Client: The target is a UspA domain-containing protein from Sutterellaceae: MAGVKVLVTTDGSNLSDKAIDTAIDLTKQLGGELIGMTSVVGEAPTGGFEAEDAAVRDRLAAISRKAAEKGVPCEVVAEHADAIWKGVLACAVRHDVSFIVMASRGLGSIGSFLLGSETQKVLHQVDRPVLIVR

The starting binder is this nanobody: EVQVVESGGGLVQPGGSLRLSCAASGFDSSVRFIAIGWYRQAPGNQHERVAIIVGPSGTFYPDSVKGRFTISRDNAKNTGYLQMNSLKSEDTAVYYCATLLSGLEIPPRVYWGQGTQVTVSS

Modelled complex:
Amino acid sequence: MAGVKVLVTTDGSNLSDKAIDTAIDLTKQLGGELIGMTSVVGEAPTGGFEAEDAAVRDRLAAISRKAAEKGVPCEVVAEHADAIWKGVLACAVRHDVSFIVMASRGLGSIGSFLLGSETQKVLHQVDRPVLIVR
Amino acid sequence: EVQVVESGGGLVQPGGSLRLSCAASGFDSSVRFIAIGWYRQAPGNQHERVAIIVGPSGTFYPDSVKGRFTISRDNAKNTGYLQMNSLKSEDTAVYYCATLLSGLEIPPRVYWGQGTQVTVSS
């Protein structure tokens, strides 16, 4: 079905979990499909997804499970790139997503009002809507 | 409080046309539409998406209305529109507008209107 595609990214933080829940709800209400991703700095492992780090696989499995519980069609991907923000943008382009949902901050960020550096870089380079979950 | 109100429904003969409007209000002028969608529900059926516009130019229609329905928006008026042409009896339903907004200080959510009845009957 050609339609709305929603991209959500996770780094495993509590705030990115809120972004996942939000993205699933929005996708369900709009009647779209969800692309769940995590961005990994470095080259993709030889041997594909099963060779990914356990933490990466667990993050993606959590998105898939939550989407399935809500009846939302979902594909998950580990996007490998030179930088976190580059992976997010590359994934958005490759899947032709309608908009991106992401947390305002990642792991280790301090202060509820500040955008994390990766989020800021996505916002500076992106050519489609981004919804920030705080 | 954000509100979404549909208007423009009514009774029309097969082959006729209607234009639905979807007005969003209750927010500051910095708020922008991310998405505006039109959905319909006939008695005994689930909601069906009949049109959605996302971002600056992304529009999507199911085959059942493609070529007959056109979605548009006026960002200055915070209003979306659905032009429905060549209406058929199977288009009879309550039509709902859904909006996704950017720039609110609350978590993103979809705002739904209360619906406007469209009846296509001779």
């Amino acid at each position: 079905m050609a339609g709305v595609k929603v991209l959500v990214t996770t780094d495993g933080s509590n705030l990115s979990d809120k972004a996942i829940d939000t993205a699933i709800d929005l996708t369900k209400q709009l009647g779209g499909e969800l692309i769940g991703m995590t961005s990994v700095v470095g080259e993709a492992p030889t041997g594909g997804f099963e060779a990914e780090d356990a933490a990466v696989r667990d993050r993606l499995a959590a998105i898939s499970r939550k989407a399935a519980e809500k009846g939302v069609p979902c594909e998950v991907v580990a996007e490998h790139a030179d930088a976190i923000w580059k992976g997010v943008l590359a994934c958005a382009v490759r899947h032709d997503v309608s908009f991106i949902v992401m947390a305002s901050r990642g792991l280790g960020s301090i202060g509820s009002f500040l955008l994390g550096s990766e989020t800021q870089k996505v916002l500076h380079q992106v050519d489609r809507p981004v919804l920030i979950v705080r | 409080e954000v509100q979404v109100v549909e208007s423009g429904g009514g009774l029309v003969q097969p082959g006729g046309s209607l234009r639905l409007s979807c007005a969003a209000s209750g927010f500051d002028s910095s708020v922008r539409f991310i998405a505006i969608g039109w959905y319909r529900q006939a008695p005994g059926n689930q909601h069906e998406r009949v049109a959605i516009i996302v971002g600056p130019s992304g529009t999507f229609y199911p085959d059942s209305v493609k070529g007959r329905f056109t979605i548009s928006r006026d960002n200055a008026k915070n209003t979306g529109y659905l032009q429905m042409n060549s209406l058929k009896s199977e288009d009879t339903a309550v039509y709902y507008c859904a909006t996704l907004l950017s720039g609110l200080e609350i978590p993103p959510r979809v705002y739904w209107g209360q619906g406007t009845q469209v009846t296509v009957s001779s």

Consultant: Every structure and change in binding discussed here is predicted rather than measured.

Client: The first trial is Phe60Trp in CDR2, where the phenylalanine rests against the target's Gly3. What happens?

Consultant: The nanobody is less likely to bind, by the model. Tryptophan reaches both Ala2 and Gly3 of the target, and the binder's Arg49 and Val54 also gain contacts, so the contacts don't explain the loss. Phe60 stays.

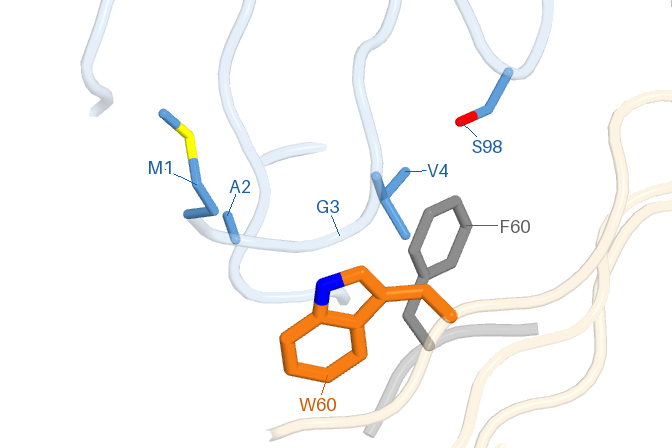
Phe60Trp near target Ala2, Gly3 and Val4, with the old side chain gray, the new one orange and target residues blue. Here and below, any dashes link polar atoms that lie close in one sampled model; a bond that most other predictions lack is treated as absent in the text.

Client: What about Val110Tyr? This CDR3 valine lies against Gln29 and Leu30 on a target helix.

Consultant: The model makes binding far less likely and cannot place the variant reliably. The ring may be too large to fit against the helix. Valine is kept.

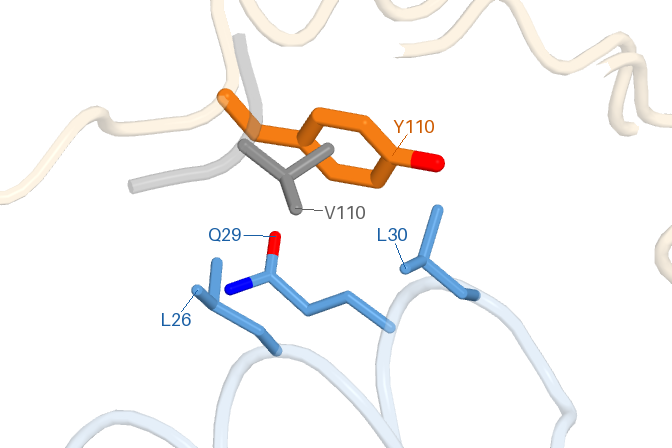
Val110Tyr beside target Leu26, Gln29 and Leu30.

Client: Gly58Arg replaces a CDR2 glycine that has no consistent contact with the target. How does it fare?

Consultant: This variant is predicted to be more likely to bind, and becomes the running best. Arginine forms a salt bridge with target Asp96, although it also approaches the similarly charged target Arg128. A side chain here probably helps by reaching a loop that glycine cannot.

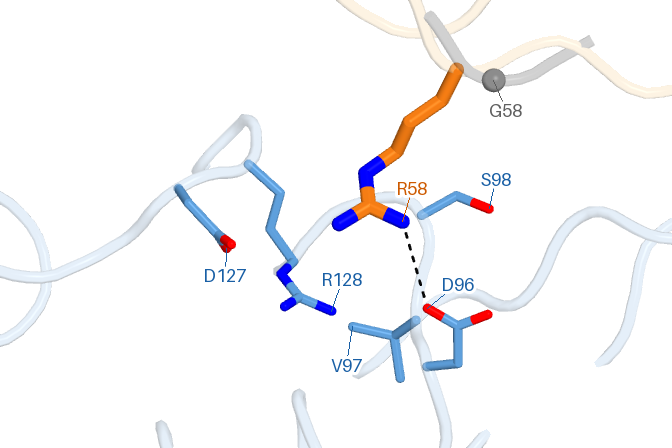
Gly58Arg with target Asp96, Ser98 and Arg128.

Client: In CDR1, Ile34 touches the target's Pro129 and Leu131. What does Ile34Leu do?

Consultant: It leaves the nanobody far less likely to bind, by the model. Leucine keeps the contact with Leu131 but loses Pro129. The two side chains are equal in size and branch differently, so shape seems to matter here. Ile34 remains.

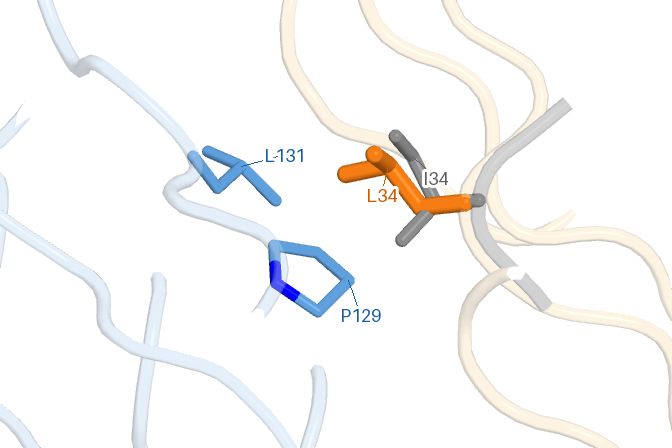
Ile34Leu next to target Pro129 and Leu131.

Client: Arg58Leu replaces the arginine that pairs with target Asp96 and sits near target Arg128. What follows?

Consultant: By the model, binding is about as likely as for the running best, which retains arginine. Leucine leans on target Ser98 instead. Elsewhere, the binder's Pro108 and Trp112 gain packing, while its Val54 loses target Phe99. The salt bridge appears replaceable by other contacts.

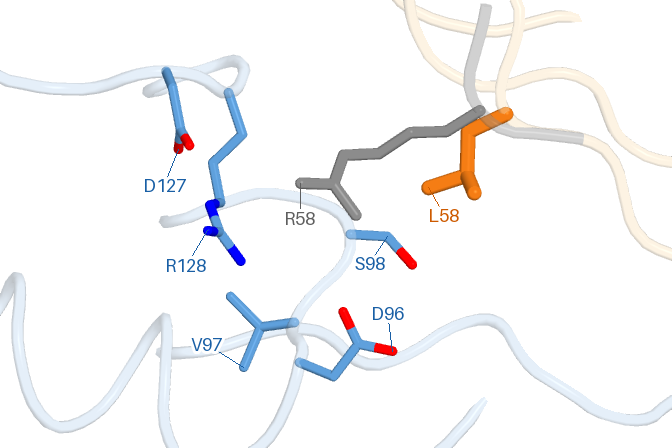
Arg58Leu alongside target Asp96, Ser98 and Arg128.

Client: And Val54Ala? That CDR2 valine sits against the target's Ser98 and Phe99.

Consultant: Binding becomes far less likely in the prediction. Alanine only grazes target Val4 and Ser98, and the binder's Trp112 loses its hydrogen bond to target Gln29. Removing two methyl groups probably leaves a gap in the packing. Valine is retained.

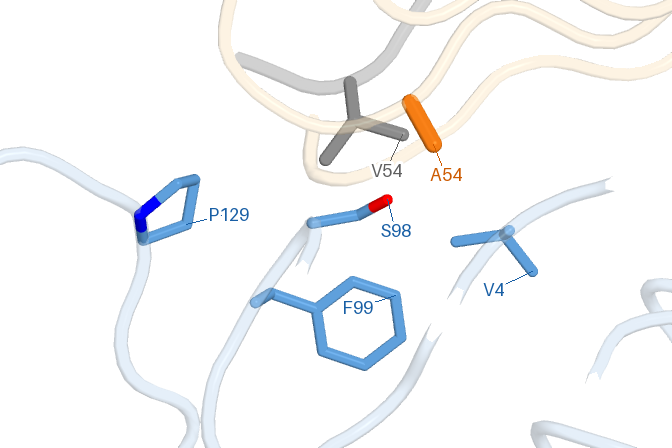
Val54Ala among target Val4, Ser98 and Phe99.

Client: Ser102 in CDR3 just brushes the target's Leu131. How does Ser102Trp turn out?

Consultant: Far less likely to bind, according to the model, so serine stays. Despite its size, tryptophan only skims target Leu131 and Ile132. Binder Arg58 gains a hydrogen bond to the backbone of target Val97, but binder Phe60 loses target Val4, and binder Trp112 loses its hydrogen bond to target Gln29. The bulk may shift how the nanobody sits.

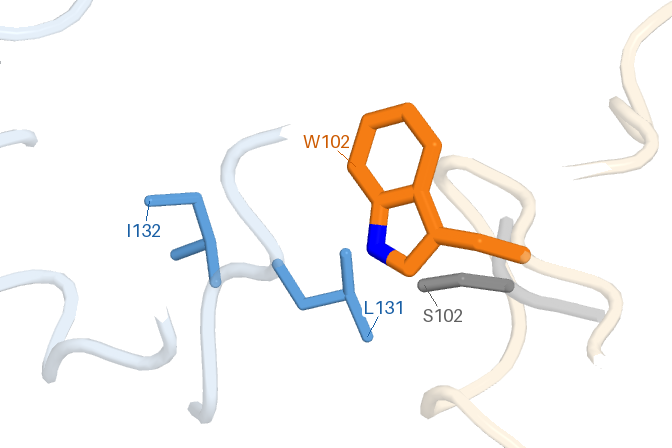
Ser102Trp by target Leu131 and Ile132.

Client: Phe33Ile changes a CDR1 residue with no lasting target contact. What is the result?

Consultant: The model finds this design more likely to bind, making it the running best. Isoleucine makes no regular contact either, and binder Val54 loses its packing against target Phe99. The contacts don't account for the gain; an effect on the shape of CDR1 is one possibility.

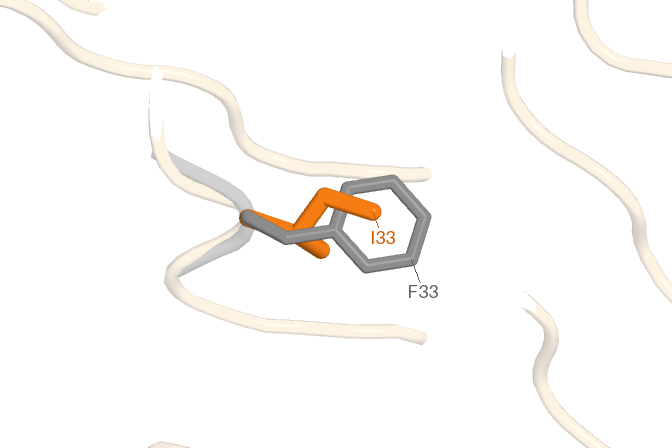
Phe33Ile, with no target residue near enough to be drawn.

Client: With Ile33 in place, Ser102 still only brushes target Leu131. What does Ser102Trp do in this setting?

Consultant: The variant is less likely to bind than the running best, by the model. Tryptophan now packs against target Leu131 and Ile132 and hydrogen-bonds to the latter's backbone. Those contacts apparently fail to repay the cost of accommodating the ring, and the swap is dropped.

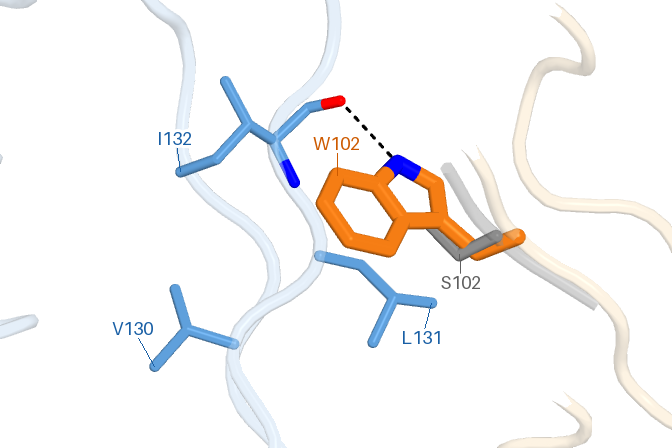
Ser102Trp near target Val130, Leu131 and Ile132.

Client: What about Leu100Lys? This CDR3 leucine nestles against the target's Leu26, Phe99 and Leu131.

Consultant: The prediction is that binding is far less likely, and no dependable arrangement of the complex emerges. Those target residues form a hydrophobic patch spanning helix and strands, where lysine would probably bury its charge without a partner. Leu100 stays.

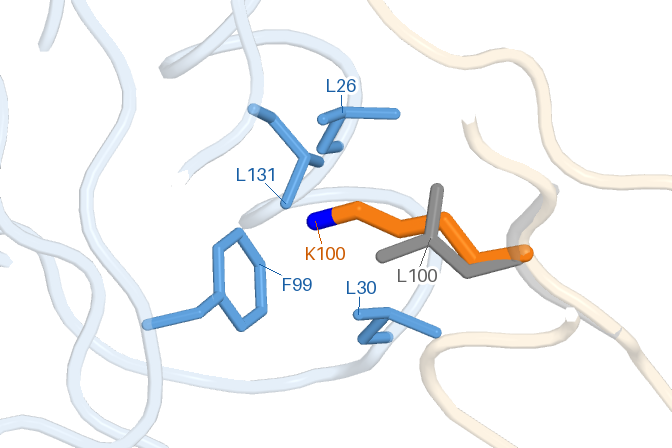
Leu100Lys laid onto the earlier design's pose, with target Leu26, Leu30, Phe99 and Leu131.

Client: Val110Gln returns to the valine touching target Gln29 and Leu30. How does it compare?

Consultant: It is far less likely to bind, by the model. Hydrogen bonds to target Gln29 replace the valine's packing. Other contacts rearrange too: binder Ile34 trades target Pro129 and Leu131 for Phe99, and binder Tyr39 loses its hydrogen bond to target Leu30. Together with the tyrosine result, this suggests a need for a compact, nonpolar side chain. Valine remains.

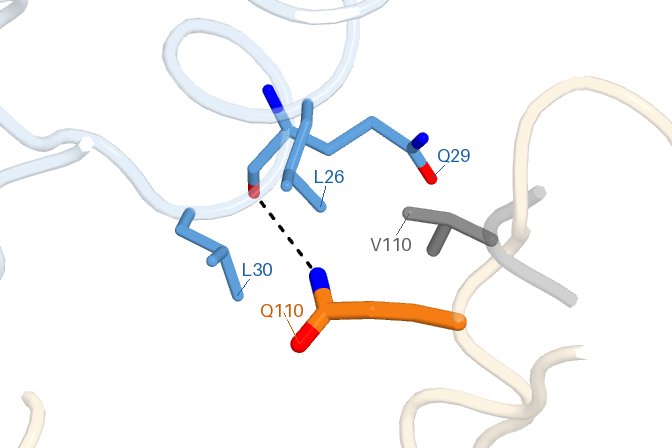
Val110Gln beside target Leu26, Gln29 and Leu30.

Client: Pro107 in CDR3 has no persistent contact with the target. What comes of Pro107Asp?

Consultant: Binding is more likely, the model says, and this becomes the running best. Aspartate forms a salt bridge with the target's Lys18, packs against its Val133 and hydrogen-bonds to the backbone of its Arg134. The gain plausibly comes from engaging the end of the target chain.

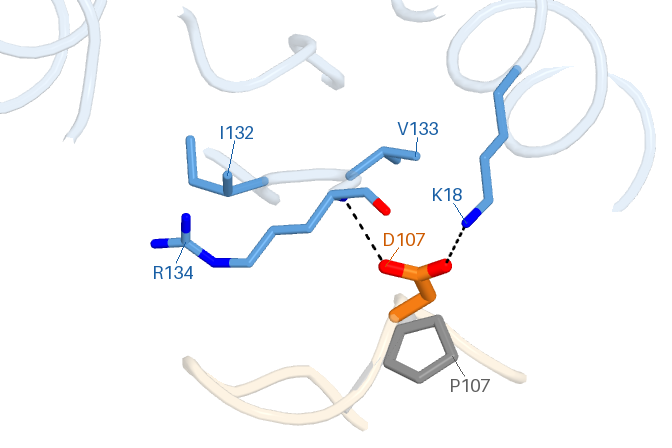
Pro107Asp with target Lys18, Val133 and Arg134.

Client: Asp107Asn takes the charge off the residue contacting target Lys18, Val133 and Arg134. Does that matter?

Consultant: The modelled likelihood of binding is essentially unchanged. Asparagine loses the salt bridge but keeps the packing and the backbone hydrogen bond. Those shared contacts, or simply the removal of proline, may therefore matter more than charge. The running best keeps Asp107.

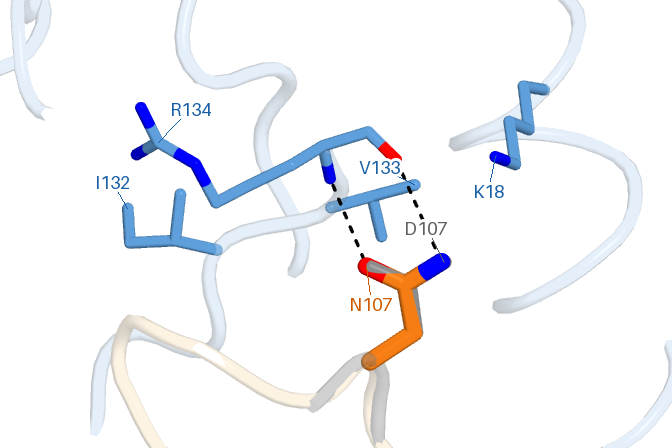
Asp107Asn near target Lys18, Val133 and Arg134.

Client: The binder's Ser102 now rests against target Leu131. What happens with Ser102Ile?

Consultant: The model rates it far less likely to bind. Isoleucine still touches Leu131, but binder Leu104 loses its backbone hydrogen bond to target Arg134, and binder Pro108 comes away from target Thr22 and Val133. As with tryptophan, a larger side chain seems hard to accommodate, so serine is kept.

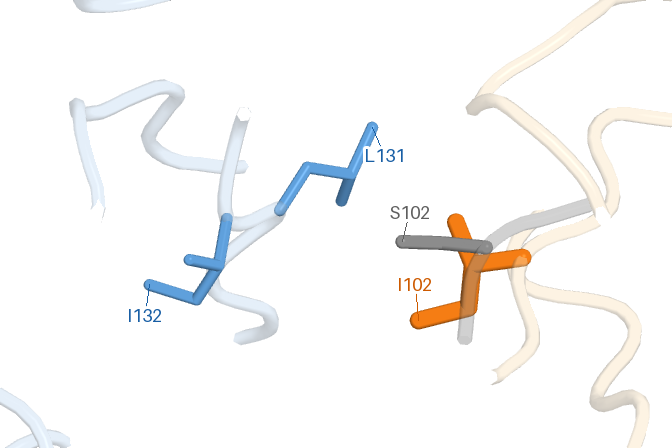
Ser102Ile next to target Leu131 and Ile132.

Client: And Leu104Met, at the CDR3 residue whose backbone hydrogen-bonds to target Arg134?

Consultant: It is about equally likely to bind, by the model. Methionine preserves that bond and adds contact with target Leu115. A backbone interaction probably depends little on which of these side chains is present. Leucine stays.

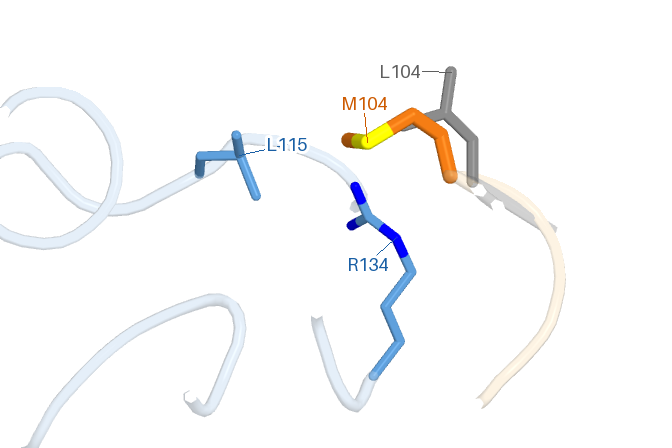
Leu104Met alongside target Leu115 and Arg134.

Client: Which design is best overall?

Consultant: The one carrying Phe33Ile+Gly58Arg+Pro107Asp. By the model, it is far more likely to bind than the start, and its interface is predicted with confidence.

Its sequence is: EVQVVESGGGLVQPGGSLRLSCAASGFDSSVRIIAIGWYRQAPGNQHERVAIIVGPSRTFYPDSVKGRFTISRDNAKNTGYLQMNSLKSEDTAVYYCATLLSGLEIDPRVYWGQGTQVTVSS

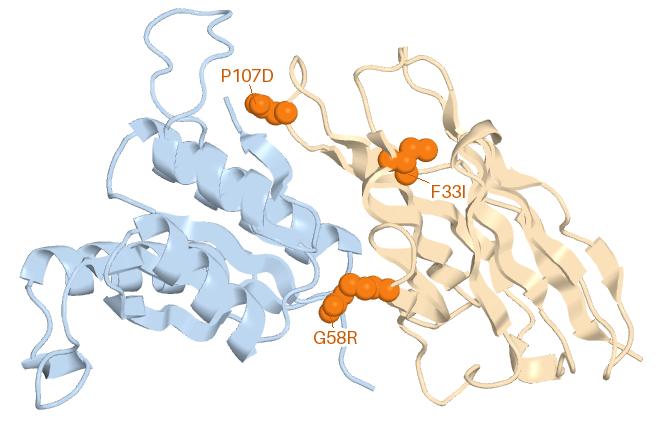
The whole final complex, with the target pale blue, the binder pale orange and the side chains changed by Phe33Ile+Gly58Arg+Pro107Asp as orange spheres.

Client: So what does this target want from a binder?

Consultant: The predictions favor closely fitted, nonpolar side chains at binder Ile34, Val54, Leu100 and Val110, covering the target surface around Leu26, Leu30, Phe99 and Leu131. The binder's framework residues Tyr39, Arg49 and Trp112 add hydrogen bonds at the end of the target helix, though no trial varies them.

Around that core, they favor binder side chains that reach the target, charged or not: arginine or leucine at 58, and aspartate or asparagine at 107. Isoleucine is preferred to phenylalanine at 33, while 104 accepts leucine or methionine.

They argue against enlarging the binder's Phe60 or Ser102, shrinking Val54, changing the branching of Ile34, putting lysine at 100, or placing a bulky or polar residue at 110. Extra contacts alone are a poor guide, especially when they disturb the packing already there.